# Side-chain replacements in a minibinder against yeast Dcp2

A protein surface that mixes exposed backbone, nonpolar side chains and charged groups poses a difficult chemical problem: a binder must displace water while compensating the polar groups it buries. The target here is mRNA-decapping enzyme subunit 2 (Dcp2) of Saccharomyces cerevisiae, and the binder has 77 residues. Every structure and outcome below is a computational prediction, not a measurement.

Target sequence: KKSIPVRGAAIFNENLSKILLVQGTESDSWSFPRGKISKDENDIDCCIREVKEEIGFDLTDYIDDNQFIERNIQGKNYKIFLISGVSEVFNFKPQVRNQIDKIEWFDFKKISKTMYKSNIKYYLINSMMRPLSMWLRHQRQIKNED

Starting binder: MEIEENMIFVEFEKEGILFIIERENKEEIKKLRKFIEEILKKSNPSVKELLKFVKKFFEKYDDDAEDQDIFVFRFPK

Each step alters the binder and is compared with the current lead, initially the starting design.

## Step 1: Ile17Met/Arg74Pro

Ile17, in the binder's second strand, rests against target Asn66. Arg74, in the third, contacts target Gln67 and forms a salt bridge with target Asp64. Under Ile17Met/Arg74Pro, the interface is predicted to become much weaker. No reliable binding arrangement emerges, and this step alone cannot apportion the blame.

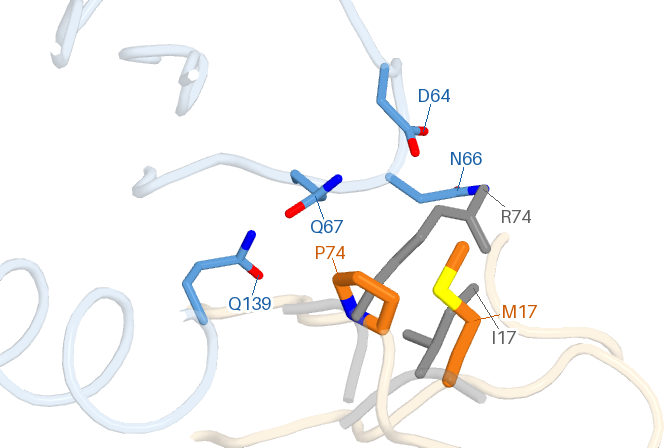
Ile17Met/Arg74Pro near target Asp64, Asn66 and Gln67, with old side chains gray, new ones orange and target residues blue. Each close-up shows one of several predicted models, with close polar atoms joined by dashes; the text goes by what most predictions agree on, which may be fewer bonds.

## Step 2: Arg74Pro

Arg74, the partner of target Asp64 and Gln67, is now replaced alone. The expected effect on affinity is detrimental. Proline touches target Gln67 and Ile142, and its backbone hydrogen-bonds to His138, but the salt bridge is gone. Losing both a charge and a backbone NH probably outweighs these contacts.

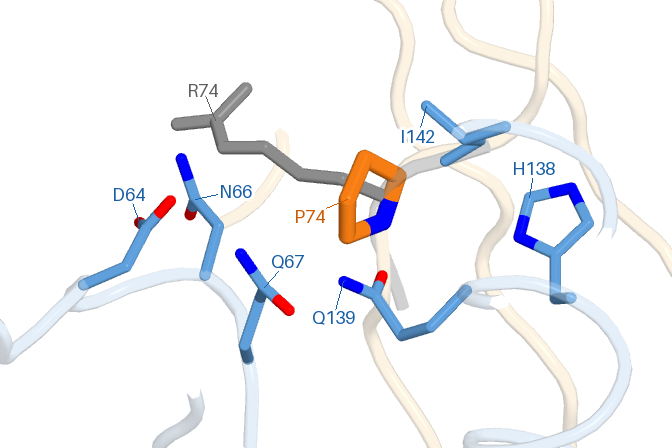
Arg74Pro with target Asp64, Gln67, His138 and Ile142.

## Step 3: Ile17Met

This step isolates the replacement beside target Asn66. For Ile17Met, the computed verdict is far worse. The binder cannot be placed with confidence, so this change suffices to reproduce the setback of step 1. A flexible, unbranched side chain may support the strand less well than β-branched isoleucine.

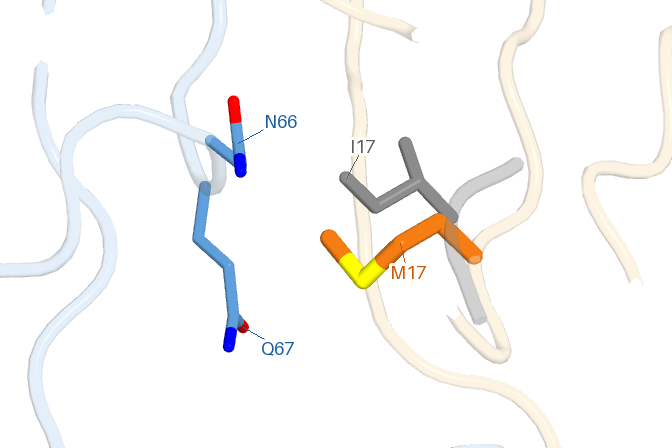
Ile17Met beside target Asn66 and Gln67.

## Step 4: Val72Ile

Val72, in the third strand, lies against target Asn66 and Phe68 and pairs with the latter's backbone. When isoleucine is put here, predicted affinity falls. The complex becomes uncertain, perhaps because even one extra carbon crowds the paired strands.

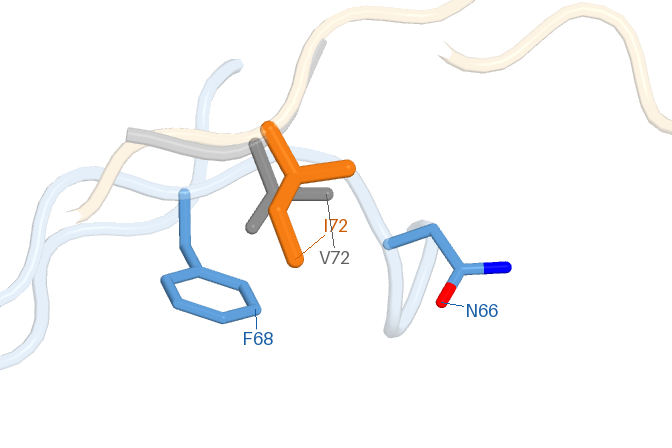
Val72Ile beside target Asn66 and Phe68.

## Step 5: Lys48Asn/Pro76Val

Lys48, in the binder's second helix, forms a salt bridge with target Asp65, while Pro76, in the terminal loop, meets target Ile142. Assessed computationally, the variant underperforms the current lead. Asn48 only grazes target Asn66, Val76 hardly reaches Ile142, and binder Arg74 loses its packing against Asp64. These losses may add up, but their shares are unknown.

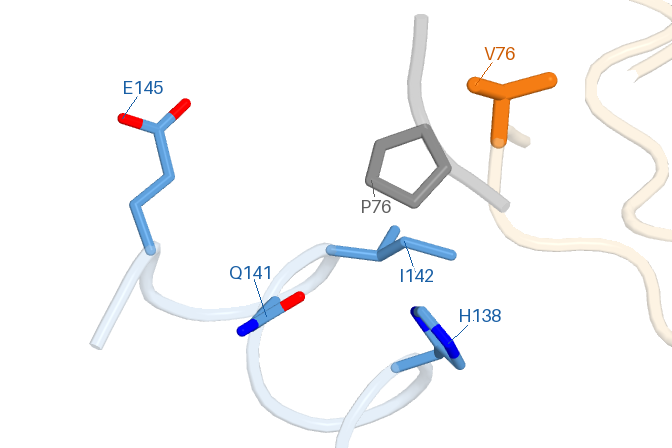
Pro76Val with target His138, Gln141 and Ile142.

## Step 6: Val72Ala

Alanine shortens the side chain that meets target Asn66 and Phe68. Given Val72Ala, predicted binding drops sharply, and no dependable complex is obtained. With both a larger and a smaller residue disfavored, valine's particular size and strand preference seem to matter.

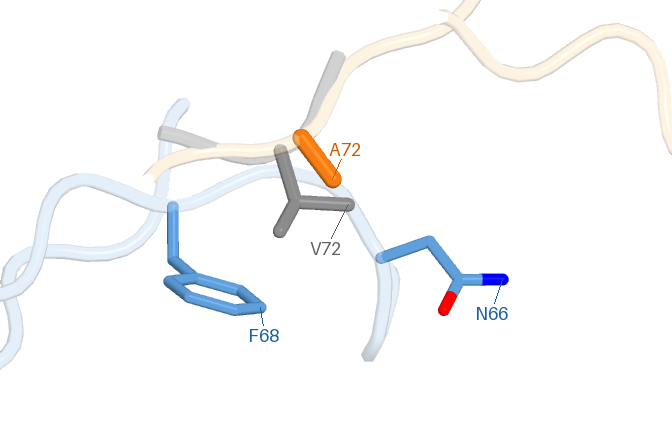
Val72Ala beside target Asn66 and Phe68.

## Step 7: Ile70Tyr

Ile70, in the third strand, hydrogen-bonds backbone to backbone with target Glu70. Under Ile70Tyr, the modelled interface becomes much weaker, and the binder's position is unresolved. Tyrosine could make the same backbone bond, so the likelier problem is that isoleucine's shape helps hold the strand in place.

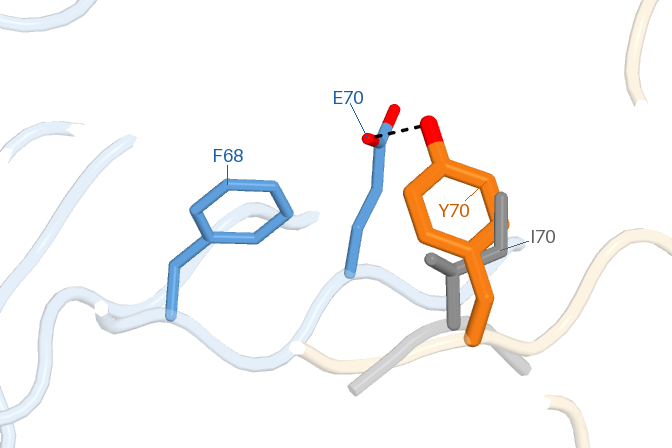
Ile70Tyr near target Phe68 and Glu70.

## Step 8: Leu18Pro

Leu18, in the second strand, only brushes target His138. The expected effect of proline on affinity is severely detrimental, with no trustworthy placement of the binder. Proline lacks an amide hydrogen and restricts the backbone, so it probably disrupts the binder's own sheet.

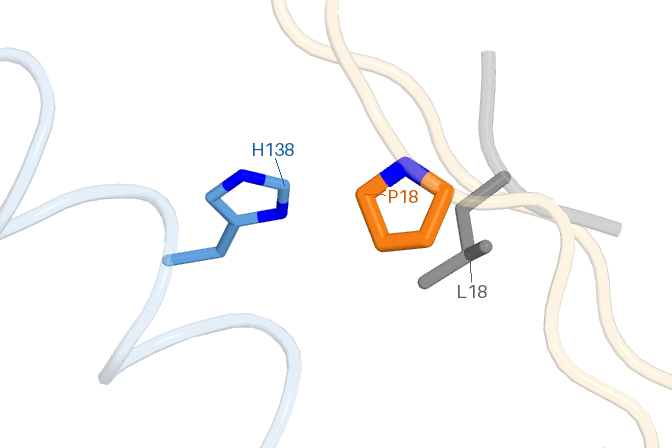
Leu18Pro beside target His138.

## Step 9: Met7Tyr/Phe71Tyr

Met7, in the first strand, lies against target Arg130, and Phe71, in the third, against target Ile69 and Pro131. The prediction for this pair is better, and it becomes the current lead. Tyr7 meets target Met134, while Tyr71 retains the phenylalanine's partners. Tyrosine may suit a partly exposed patch, offering a ring for packing and a hydroxyl for water, but neither replacement can be credited separately.

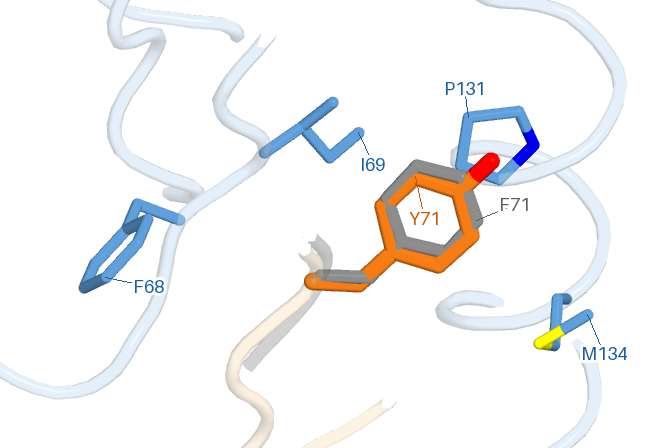
Phe71Tyr with target Ile69, Pro131 and Met134.

## Step 10: Pro76Val

Pro76, which touches target Ile142, is now replaced alone. When valine is introduced, predicted affinity holds, and the lead is unchanged. Contact with Ile142 fades and binder Arg74 again packs less against target Asp64. These contacts appear dispensable, although the lead differs from that of step 5.

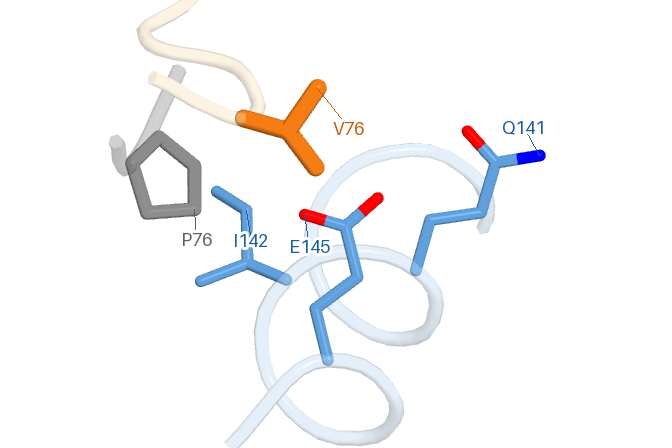
Pro76Val near target Gln141 and Ile142.

## Step 11: Asp69Ile

Asp69, in the third strand, contacts target Arg71 and forms a salt bridge with it. In the models, Asp69Ile outperforms the current lead and is carried forward. Isoleucine still lies against Arg71, while binder Tyr71 trades target Ile69 for Met134. Nonpolar packing and a stronger strand preference plausibly outweigh the lost charge pair.

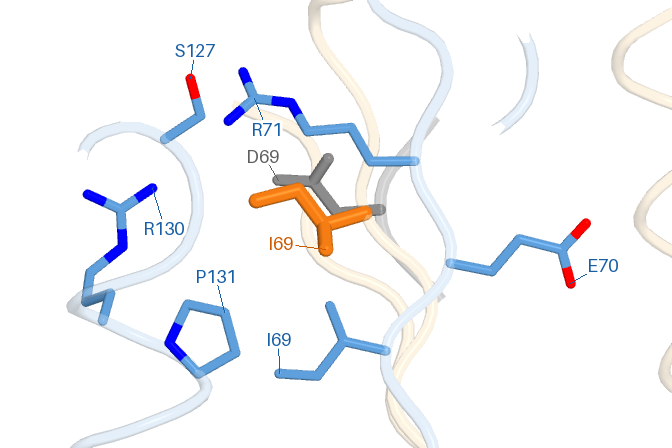
Asp69Ile with target Arg71, Arg130 and Pro131.

## Step 12: Phe75Leu

Phe75, in the terminal loop, rests on target His138. Given Phe75Leu, predicted binding rises, and the replacement is kept. Leucine preserves the contact and binder Pro76 now joins it, although binder Glu66 loses a backbone hydrogen bond to target Arg71. The smaller side chain may let the loop settle closer to the target helix.

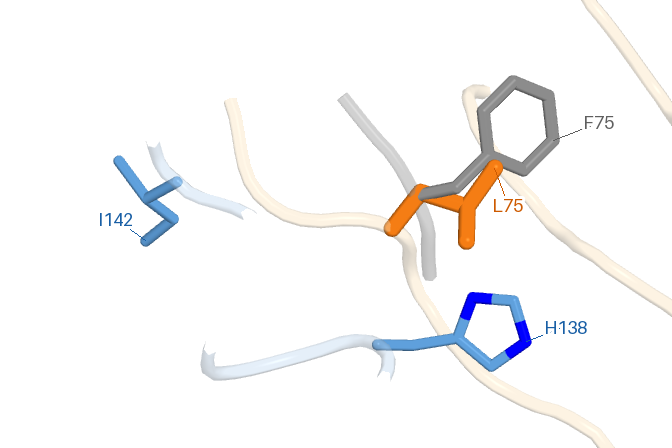
Phe75Leu with target His138 and Ile142.

## Step 13: Ile70Met/Val72Lys

Ile70 and Val72 pair with the backbones of target Glu70 and Phe68, respectively. Under the double replacement, the interface is predicted to become much weaker. Both pairings vanish, leaving Met70 skimming target Phe68 and Lys72 skimming Asn66 and Gln67. Binder Lys48 and Leu75 also lose their partners. Removing these β-branched residues probably dislodges the strand, though their effects are not separated.

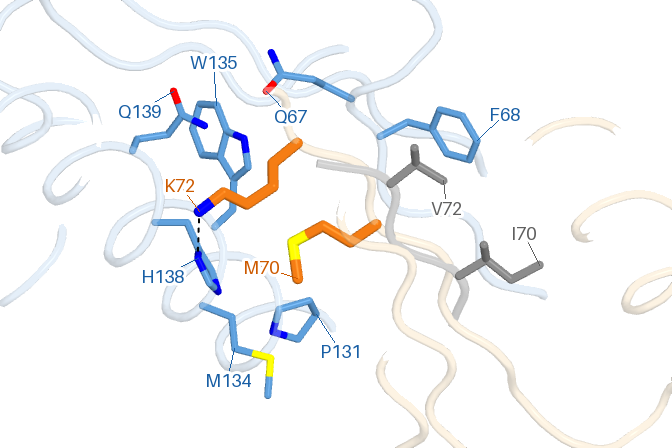
Ile70Met/Val72Lys with target Gln67, Phe68 and Met134, the old binder superposed on the new pose.

## Step 14: Gln68Val

Gln68, at the beginning of the third strand, makes only glancing contact with target Arg71 in the current lead. The expected effect of valine on affinity is beneficial, and it is retained. Valine itself scarcely reaches target Glu70 and Arg71, but the backbones of binder Ala65 and Glu66 gain hydrogen bonds to target Asn72 and Arg71, respectively. The benefit is probably indirect, a steadier strand positioning the preceding loop.

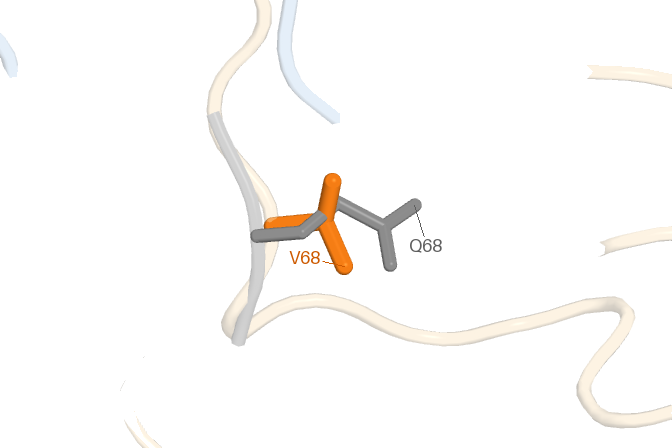
Gln68Val, with no target residue near enough to be drawn.

## Step 15: Phe73Val

Phe73, in the third strand, sits among target Leu82, Met134, Trp135 and His138. For Phe73Val, the computed verdict is worse. Only the Trp135 contact survives. Valine suits a strand but is apparently too small to fill this largely hydrophobic pocket.

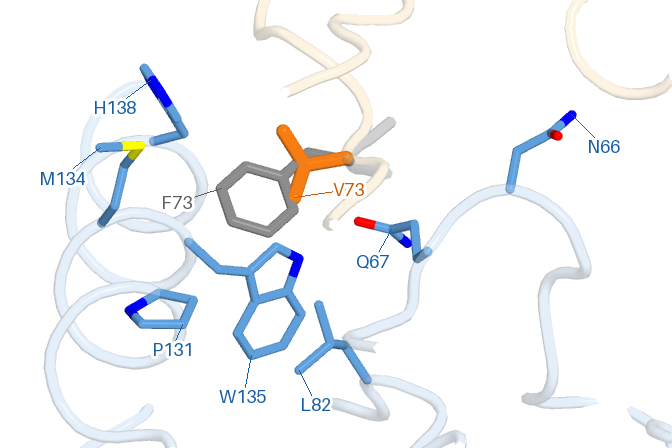
Phe73Val with target Leu82, Met134, Trp135 and His138.

## Step 16: Phe35Tyr/Lys48Asn

Phe35, in the first helix, has no persistent target contact, whereas Lys48 pairs with target Asp65. When both are replaced, predicted affinity holds, and the lead stands. Tyr35 remains uninvolved, and Asn48 merely brushes target Asn66. The salt bridge seems expendable here, unless Tyr35 compensates; the contacts do not fully explain the loss in step 5.

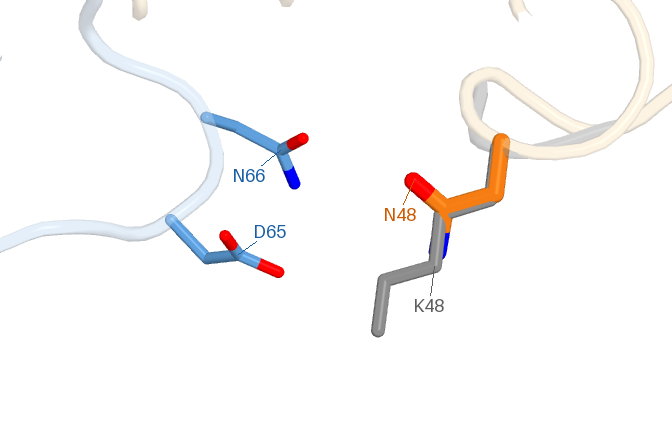
Lys48Asn near target Asp65 and Asn66.

## Step 17: Ile20Leu/Glu66Tyr

Ile20, in the second strand, lightly touches target Met134. Glu66, in a loop, contacts target Asn72 and Ile73 and hydrogen-bonds to Arg71 and the backbones of Gln74 and Gly75. As modelled, the variant falls far short of the current lead. Leu20 remains marginal, and Tyr66 keeps only Asn72. Losing a carboxylate suited to accepting backbone hydrogen bonds is a plausible cause, though Leu20 may contribute.

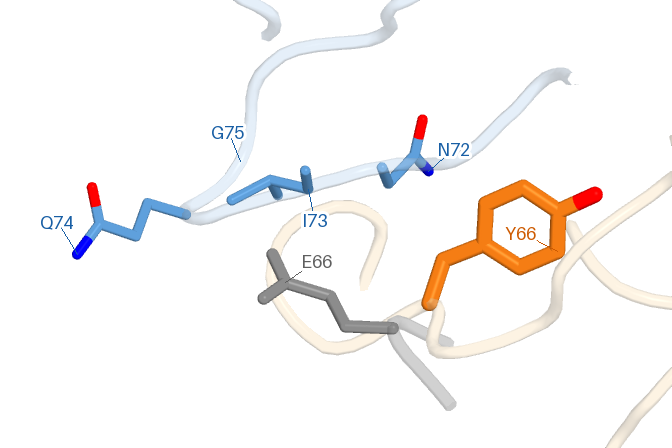
Glu66Tyr with target Asn72, Ile73, Gln74 and Gly75.

## Step 18: Ile17Lys/Ile20Met

These second-strand isoleucines lie against target Asn66 and at the fringe of target Met134, respectively. Given both replacements, predicted binding drops sharply. Lys17 gains a salt bridge with target Asp64, and Met20 meets Met134 more firmly. However, binder Tyr7 leaves Met134, binder Glu24 loses its salt bridge with target Arg130, and binder Lys55 approaches the like-charged target Lys79. As in step 3, losing β-branching may unsettle the sheet, though neither replacement is isolated.

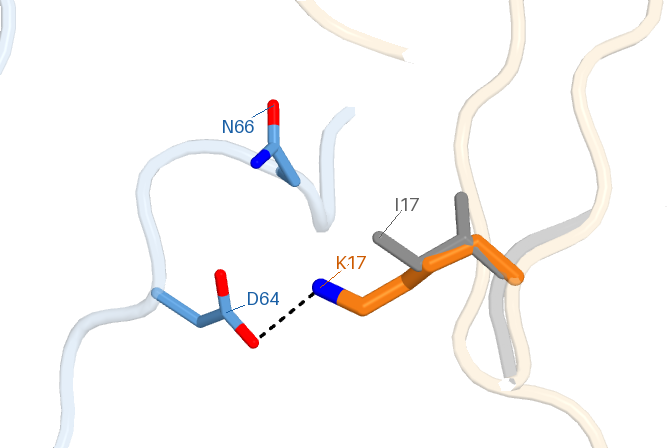
Ile17Lys with target Asp64 and Asn66.

## The resulting design

The best design is that of step 14, carrying Met7Tyr/Gln68Val/Asp69Ile/Phe71Tyr/Phe75Leu. It is predicted to bind far better than the start, with a confidently modelled interface.

Final binder: MEIEENYIFVEFEKEGILFIIERENKEEIKKLRKFIEEILKKSNPSVKELLKFVKKFFEKYDDDAEDVIIYVFRLPK

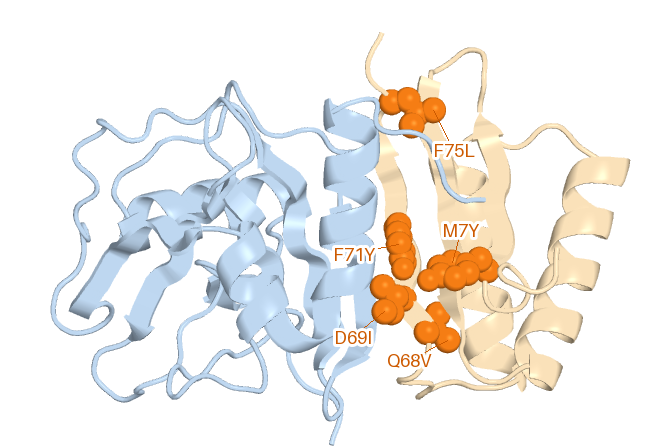
The final complex, with the target pale blue, the binder pale orange and side chains that differ from the start as orange spheres.

## What the target asks of a binder

The predictions favor a binder strand paired with the backbone of target Phe68 and Glu70, with β-branched residues at binder positions 68, 69, 70 and 72. Valine is preferred at 72, and isoleucine at 70 and at 17 in the second strand.

Against the target's helical face, they favor a large hydrophobic residue, Phe73, in the pocket beside Trp135, and leucine at 75 against His138. Tyrosines at 7 and 71, supported only as a pair, cover Met134 and Pro131.

At the margins, the models favor keeping binder Arg74 opposite target Asp64 and, less certainly, binder Glu66 beside the backbone of target Gln74 and Gly75. Binder positions 48 and 76 look more tolerant, though changing both together is disfavored. The things to avoid are proline in the strands, a small residue at 73, and long flexible side chains in place of β-branched ones, even where they offer a new salt bridge.